# Refining a nanobody against a HicA family toxin

An arginine projects from a helix of the target, a type II toxin-antitoxin HicA family toxin from a Planctomycetota bacterium. Its side chain offers a positive charge, hydrogen-bond donors and a long aliphatic stem, and beside the helix runs a strand with exposed nonpolar residues.

Target sequence: MSKGRGIPSLKLRSILKVLTAAGFIPLRTRGSHTFFHHPDCRRLTVSLHPSAEAGPPIVKKIIRDAGLTEAQFLELL

The binder is a 123-residue nanobody, starting as: QVQLQESGGGLVQAGSSLRLACAATGSDFEILITGWYRQAPGKQRGMVAIITSSGKILYADSVKGRFTISRDNAKNTVYLQMNSLKPEDTATYYCHAFGLSKDDESDDFDVYWGQGTQVTVSS

Predicted starting complex, target first:
């Protein structure tokens, strides 16, 4: 059961905004891949073309890979 | 295109202070300067100090209490005040930023690094 609002489809810009607000820093890009490091040593790779939208399943995977709850992600959106 | 202009490096004696500045100039990108990394010879580039987009500030343990990062949003400039410098702080300091094009039809994303400014601390 979702917690009030489901995870939306999002453009790369919105995903980057949340990840950087959570402390992930994009250090390099290669093709459609962006490599993020967090100062607490978490690492995350996001594969998304700049003009594409990620649907909810992809966004949920990114949230999981970033070590965030869906509530934490939505608060930073 | 976007350019990061770094300034403030130099050769100083241990115990001295320096202030680095990084300003973004350029055209159509919404640029967020996150802060500073450094690289000494033979080592990998490591975080020194960053400001997240939400304003949270993080420091490497080795610089806590001595370095202070700040941002001037009006000038799109980030500063690193470095006090009580030690020989171990000797490195090339790199400003880091990232951004997306302001053009909605082109969400081009890129990562930007400054050219590096040398900080050398002699004993």
């Amino acid at each position: 059961m979702s917690k009030g609002r489901g995870i939306p489809s999002l453009k790369l810009r919105s995903i980057l905004k949340v990840l950087t607000a959570a402390g992930f820093i994009p250090l390099r890009t290669r093709g459609s891949h962006t490599f993020f490091h967090h100062p607490d040593c978490r690492r995350l790779t996001v594969s998304l073309h700049p003009s594409a939208e990620a649907g909810p399943p992809i966004v949920k995977k990114i949230i999981r890979d970033a070590g965030l709850t869906e509530a934490q992600f939505l608060e930073l959106l | 295109q976007v350019q990061l202009q770094e300034s403030g490096g130099g050769l100083v004696q241990a115990g001295s202070s320096l202030r680095l500045a990084c300003a973004a100039t350029g055209s159509d990108f919404e640029i967020l300067i996150t802060g500073w990394y450094r690289q000494a010879p033979g080592k990998q580039r490591g975080m020194v100090a960053i400001i997240t987009s939400s304003g949270k500030i993080l420091y490497a343990d080795s610089v806590k209490g001595r370095f202070t990062i700040s941002r001037d949003n009006a000038k799109n400039t980030v500063y690193l005040q470095m006090n009580s410098l030690k020989p171990e702080d000797t490195a090339t300091y790199y400003c880091h930023a990232f951004g997306l094009s302001k053009d909605d039809e082109s969400d081009d994303f890129d990562v930007y690094w400054g050219q590096g400014t040398q900080v050398t601390v002699s004993s």

All structures and binding effects described here come from computation, not measurement. Numbering is sequential along each chain and follows no antibody scheme.

At the start, binder Glu30 in CDR1 and Asp107 in CDR3 form salt bridges with that arginine, target Arg13. CDR2 meets target Thr20, Ala21, Ile25 and Pro39, while CDR3 and the framework cover the strand around target Pro26 and Leu27. Each design is made from, and compared with, the best one so far, called the reference.

## 1. Leu100→Ile/Phe109→Asp

The Leu100→Ile/Phe109→Asp mutant is predicted to bind far less avidly than the starting reference. Leu100 originally rests on target Arg13, and Phe109 on target Leu16, Pro26, Thr29 and Thr34; the mutant cannot be placed reliably. A carboxylate on this largely nonpolar patch is a plausible cause, though the two mutations are not separated.

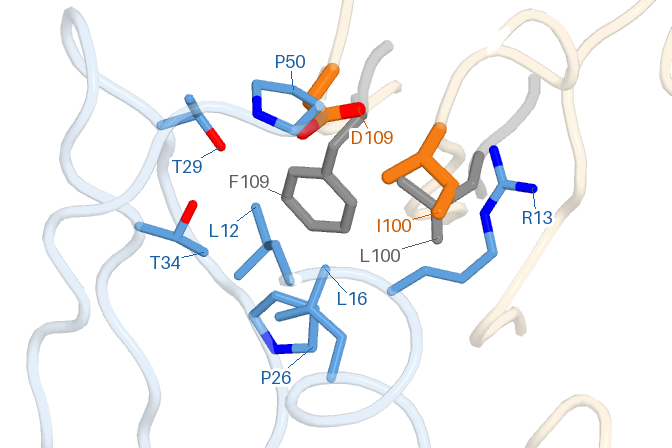
Leu100→Ile/Phe109→Asp near target Arg13, Leu16 and Pro26, with old side chains gray, new ones orange and target residues blue. The close-ups each come from a single predicted structure, whose polar contacts are dashed; the discussion ignores those that don't recur across predictions.

## 2. Phe98→Tyr/Val111→Asn

With Phe98→Tyr/Val111→Asn, the binder is expected to bind much less strongly. In the reference, Phe98 covers target Thr20 and Pro26, and Val111 lies along target Pro26, Leu27 and Arg28. No dependable binding geometry emerges for the mutant. Both mutations add polar groups, which may be costly to bury without hydrogen-bond partners.

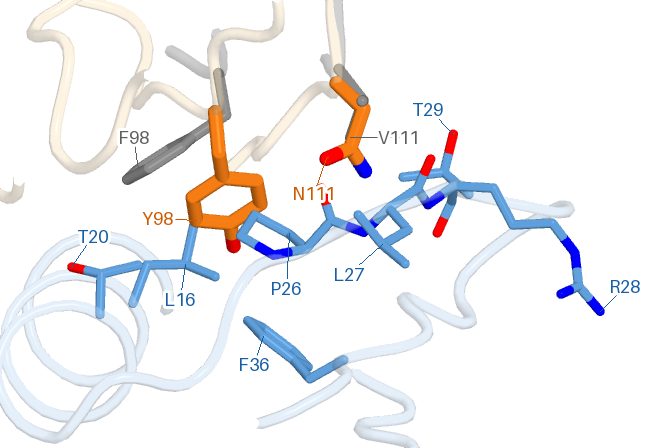
Phe98→Tyr/Val111→Asn laid onto the reference pose, near target Thr20, Pro26 and Leu27.

## 3. Phe98→Leu

Under Phe98→Leu, predicted affinity falls. Leucine keeps the contact with target Pro26 but loses the one with target Thr20. In this background, the smaller side chain seems unable to span the gap between helix and strand.

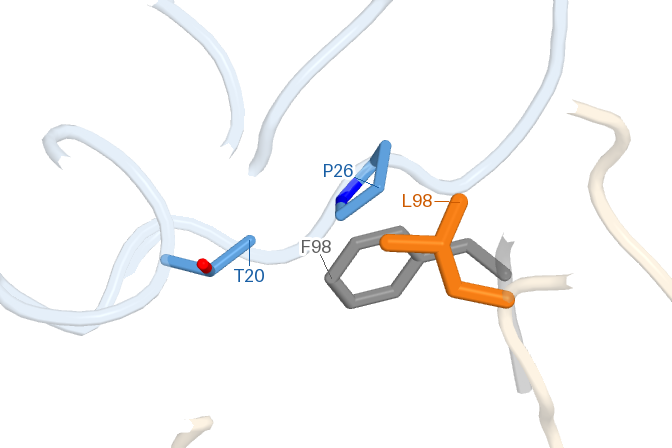
Phe98→Leu beside target Thr20 and Pro26.

## 4. Ser53→Asn/Asp108→Lys

Computed against the reference, Ser53→Asn/Asp108→Lys is about neutral for binding. Ser53 hydrogen-bonds to target Thr20 and the backbone of target Ala21, whereas asparagine only grazes them. Asp108 brushes target Pro50, and lysine finds no lasting partner. Ser54 also loses its packing on target Ala21, and Trp113 its hydrogen bond to the backbone of target Leu27. These contacts may add little, since water can satisfy exposed polar groups. The starting design remains the reference.

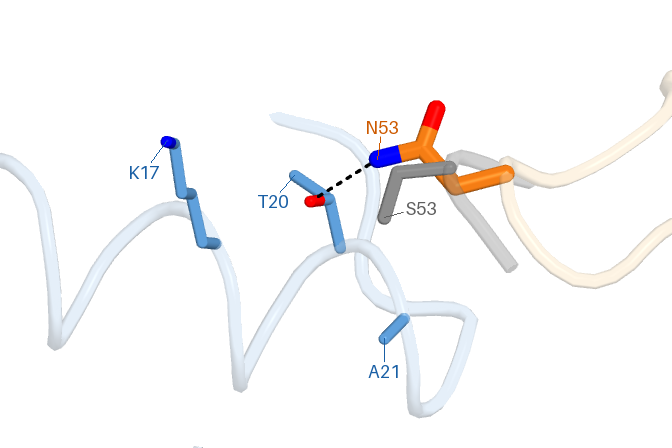
Ser53→Asn near target Lys17, Thr20 and Ala21.

## 5. Ile33→Leu/Leu58→Ile

For Ile33→Leu/Leu58→Ile, the prediction is improved binding. Ile33 has no consistent contact, but Leu33 packs against target Thr20 and Ile25; position 58 meets target Pro39 either way. Elsewhere, Glu30 gains a salt bridge with target Lys17, Leu32 leans on that same lysine, and Asp107 reaches target Leu12. Branching farther from the backbone may let residue 33 fit better, although its effect is not isolated. This design becomes the reference.

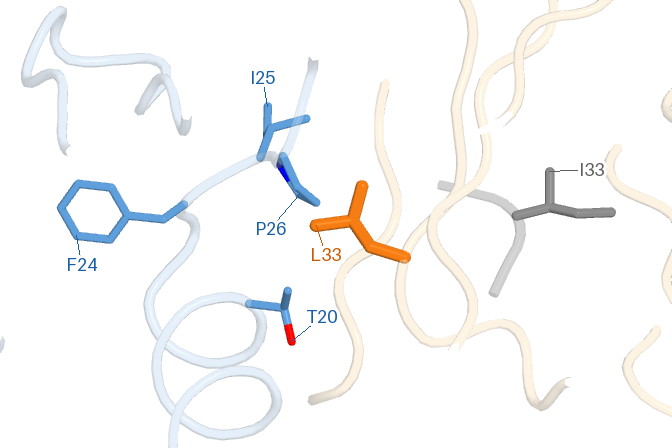
Ile33→Leu near target Thr20 and Ile25, with the old binder laid onto the new pose.

## 6. Ser54→Val/Phe98→Leu

The Ser54→Val/Phe98→Leu variant is predicted to associate more readily than the reference. Valine settles against target Ala21, which serine only skims. Nearby, Thr52 gains packing and a hydrogen bond to that alanine's backbone, and Lys56 meets target Ala22. Leu98 gives up target Leu16 but, unlike in design 3, holds both target Thr20 and Pro26.

The closer CDR2 fit may outweigh the loss of contacts from Tyr37, His96 and Phe109 to target Leu27, Pro26 and Leu12, respectively. Leu98 may also suit its new surroundings better, so neither mutation takes sole credit. Both are carried forward.

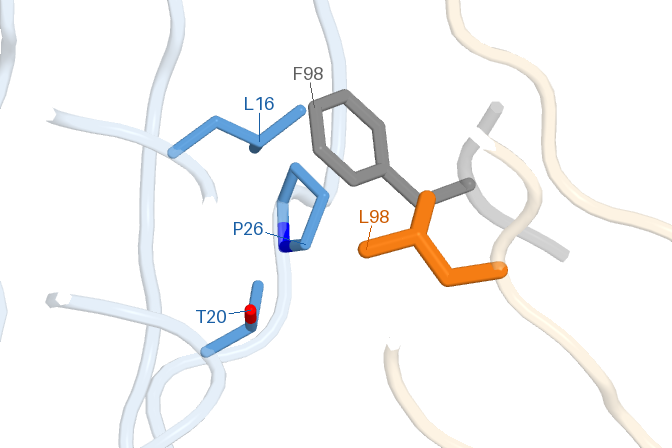
Phe98→Leu among target Leu16, Thr20 and Pro26.

## 7. Ser101→Asn/Ser106→Lys

The Ser101→Asn/Ser106→Lys mutant is expected to bind much as the reference does. Both positions hydrogen-bond to target Arg13 through their backbones, before and after, which probably explains the tolerance for different side chains. Val54 picks up target Leu76, while Asp107 loses its hydrogen bond to the backbone of target Arg13. Neither mutation is kept.

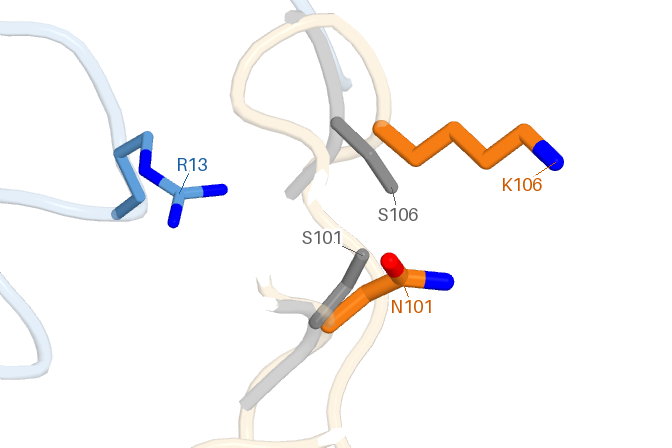
Ser101→Asn/Ser106→Lys around target Arg13.

## 8. Leu33→Ser

With Leu33→Ser, the binder is predicted to bind less strongly. In the current reference, Leu33 lightly touches target Thr20, Phe24 and Ile25. Serine keeps only a faint contact with target Ile25, and Thr52 loses its hydrogen bond to the backbone of target Ala21. Even loosely fitted nonpolar bulk may help seat the neighboring loop.

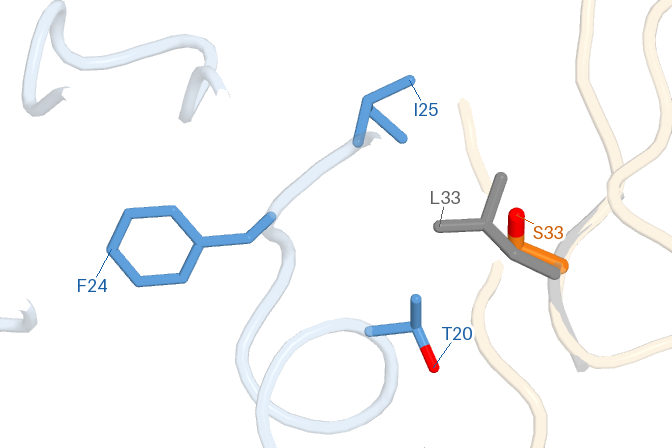
Leu33→Ser facing target Thr20, Phe24 and Ile25.

## 9. Leu98→Phe/Val111→Leu

Under Leu98→Phe/Val111→Leu, modelled affinity moves downward. Leu98 sits on target Thr20 and Pro26, and Val111 grazes that proline, but neither replacement holds a steady contact. Enlarging both side chains may shift the binder. Phenylalanine fits at 98 in earlier references, so the ring is not unsuitable in itself.

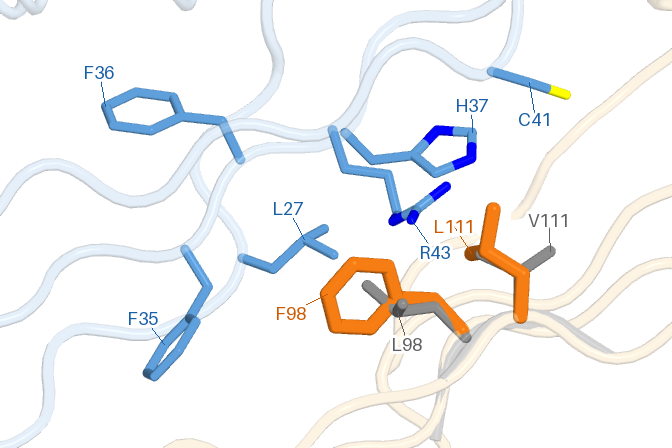
Leu98→Phe/Val111→Leu with target Leu27, Phe35 and Phe36, the old binder laid onto the new pose.

## 10. Ile50→Val

The computed effect of Ile50→Val is negative for binding. Isoleucine packs against target Ile25, which valine, one carbon smaller, scarcely reaches. The salt bridge from Asp104 to target Arg13 also disappears, so the cost may extend beyond local hydrophobic packing.

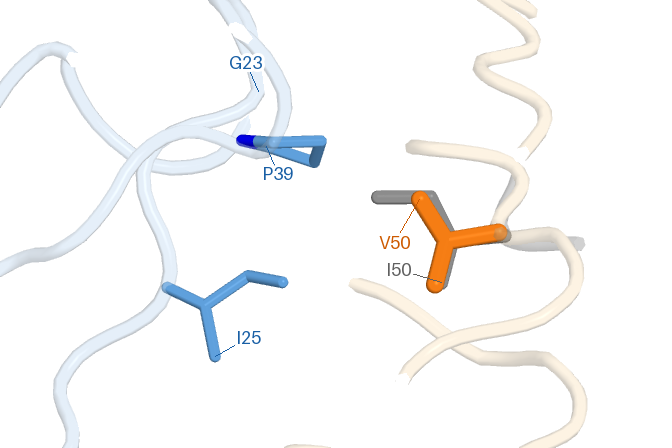
Ile50→Val near target Gly23, Ile25 and Pro39.

## 11. Asp104→Pro/Asp107→Asn

For Asp104→Pro/Asp107→Asn, the prediction is essentially unaltered binding. Proline gives up the salt bridge to target Arg13, and Ile50 slips off target Ile25. Asn107 retains the aspartate's contacts with target Leu12 and the target Arg13 backbone. It adds packing on that arginine and a hydrogen bond to the backbone of target Pro50, plausibly because an amide can act as a donor. Gains and losses appear to cancel, and the reference stays.

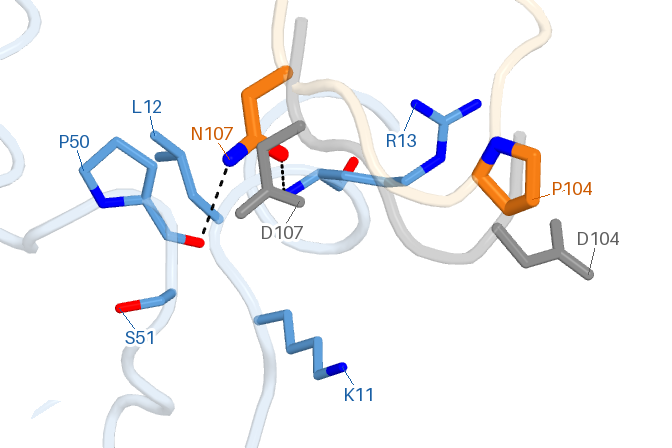
Asp104→Pro/Asp107→Asn near target Leu12, Arg13 and Pro50.

## 12. Leu100→Pro

The Leu100→Pro variant is predicted to associate far less readily. Leu100 lies against target Arg13 and Lys17, whose long stems can support nonpolar packing, while the mutant has no trustworthy pose. Proline has less reach and restricts the backbone, so it may distort the stretch of CDR3 around the arginine.

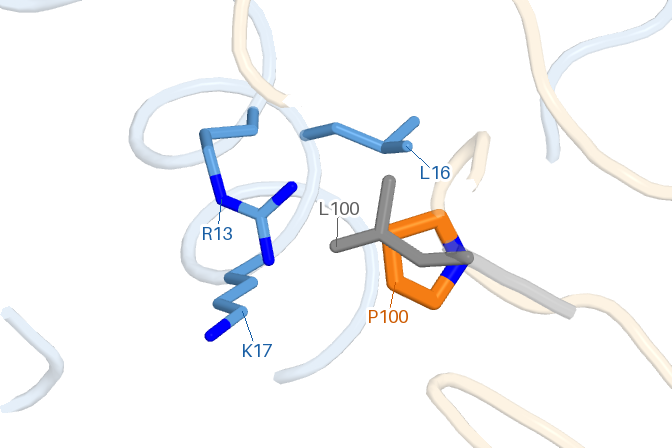
Leu100→Pro laid onto the reference pose, beside target Arg13, Leu16 and Lys17.

## 13. Phe109→Ser

The Phe109→Ser mutant is expected to bind less avidly than the reference. The ring covers target Leu16 and Pro26, whereas serine merely brushes the leucine. A new contact between Val54 and target Leu76 apparently cannot make up for the uncovered hydrophobic surface.

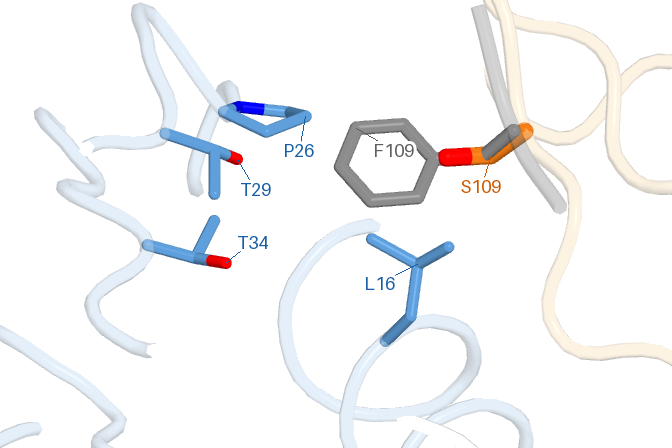
Phe109→Ser over target Leu16, Pro26, Thr29 and Thr34.

## 14. Ile50→Trp

With Ile50→Trp, the binder is predicted to bind far less strongly. Tryptophan keeps the packing on target Ile25 and adds target Pro39, but Thr52 loses its hydrogen bond to the backbone of target Ala21. The bulky indole may displace CDR2, although the contacts alone do not explain so large a drop.

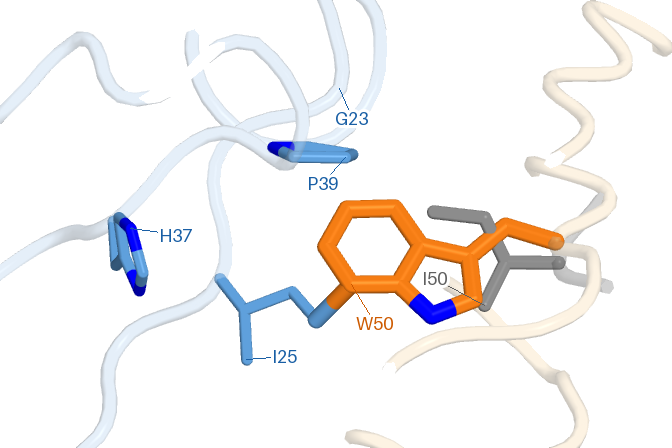
Ile50→Trp near target Ile25, His37 and Pro39.

## 15. Leu33→Pro/Leu98→Lys

Under Leu33→Pro/Leu98→Lys, predicted affinity drops steeply. Between them, the leucines face target Thr20, Phe24, Ile25 and Pro26; without them, the binder's placement is uncertain. Proline could disturb the backbone and lysine could bury an unpaired charge, and either might be responsible.

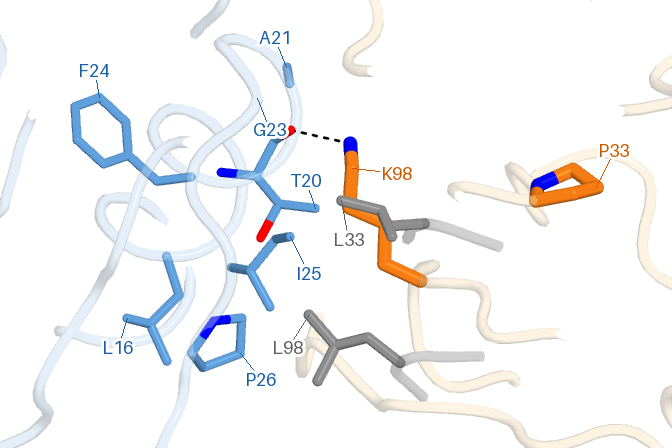
Leu33→Pro/Leu98→Lys near target Thr20, Ile25 and Pro26.

## 16. Phe109→Glu

Computed against the reference, Phe109→Glu is strongly negative for binding. The ring that packs against target Leu16 and Pro26 is gone, and no reliable pose is found. Glutamate fares worse than serine, suggesting that negative charge here adds a penalty beyond lost packing. The aspartate in design 1 fits that reading.

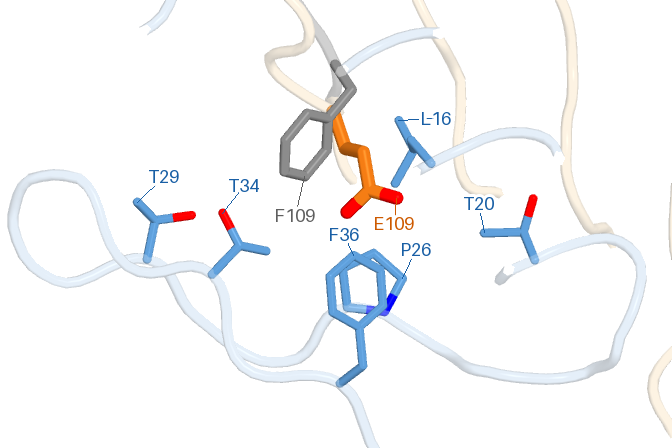
Phe109→Glu laid onto the reference pose, near target Leu16, Pro26 and Thr34.

## 17. Glu30→Tyr

For Glu30→Tyr, the prediction is improved binding. The salt bridge to target Lys17 gives way to a glancing contact with target Arg13, and Ile50 loses its packing on target Ile25. Meanwhile, target Arg28 gains a hydrogen bond from the Asp107 backbone and packing from Phe109. Tyrosine's own contact does not explain the gain, which may come from a reseating of CDR3. The mutation is kept.

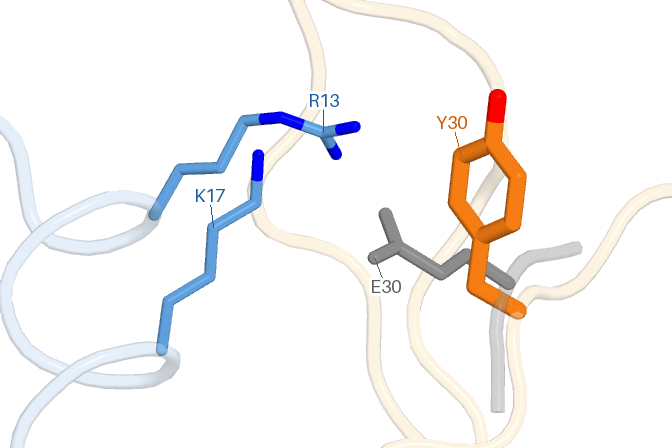
Glu30→Tyr near target Arg13 and Lys17.

## What this target wants from a binder

Design 17 is the best overall. It carries Glu30→Tyr/Ile33→Leu/Ser54→Val/Leu58→Ile/Phe98→Leu, has a confidently modelled interface, and is predicted to bind far better than the start.

Final sequence: QVQLQESGGGLVQAGSSLRLACAATGSDFYILLTGWYRQAPGKQRGMVAIITSVGKIIYADSVKGRFTISRDNAKNTVYLQMNSLKPEDTATYYCHALGLSKDDESDDFDVYWGQGTQVTVSS

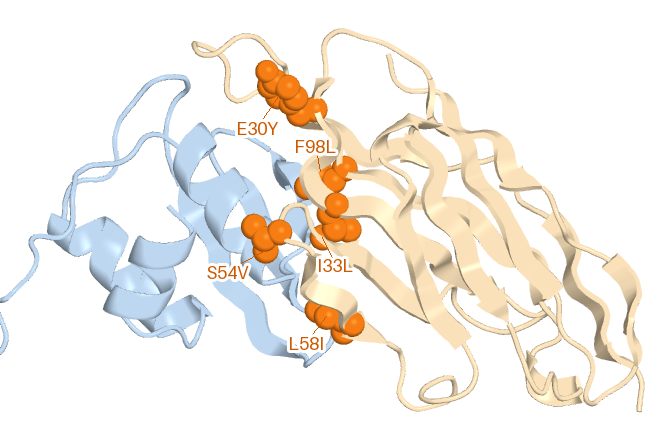
The final complex, with the target pale blue, the binder pale orange and side chains that differ from the start as orange spheres.

The predictions favor nonpolar side chains of fitting size across the target's helix and strand. Phe109 covers target Leu16 and Pro26, Leu100 lies on target Arg13 and Lys17, and Leu33 meets target Ile25. Position 98 spans target Thr20 and Pro26, with the choice of leucine or phenylalanine apparently depending on context. At 50, isoleucine is favored over both valine and tryptophan, although its packing does not persist in the final model.

Around this core, Thr52, Val54 and Lys56 cover the helix end at target Ala21 and Ala22, while Met47 and Ile58 meet target Pro39. CDR3 holds target Arg13 through the backbones of Ser101, Asp103 and Ser106 and a salt bridge from Asp104, and Glu105 pairs with target Lys11. The paired changes tried at 101 and 106, and at 104 and 107, make little predicted difference. At 30, tyrosine is favored over glutamate.

The predictions argue against serine at 33 or 109, negative charge at 109 and proline at 100. Polar or charged residues at 98 and 111, and proline at 33, also look unfavorable, though they are tested only in pairs.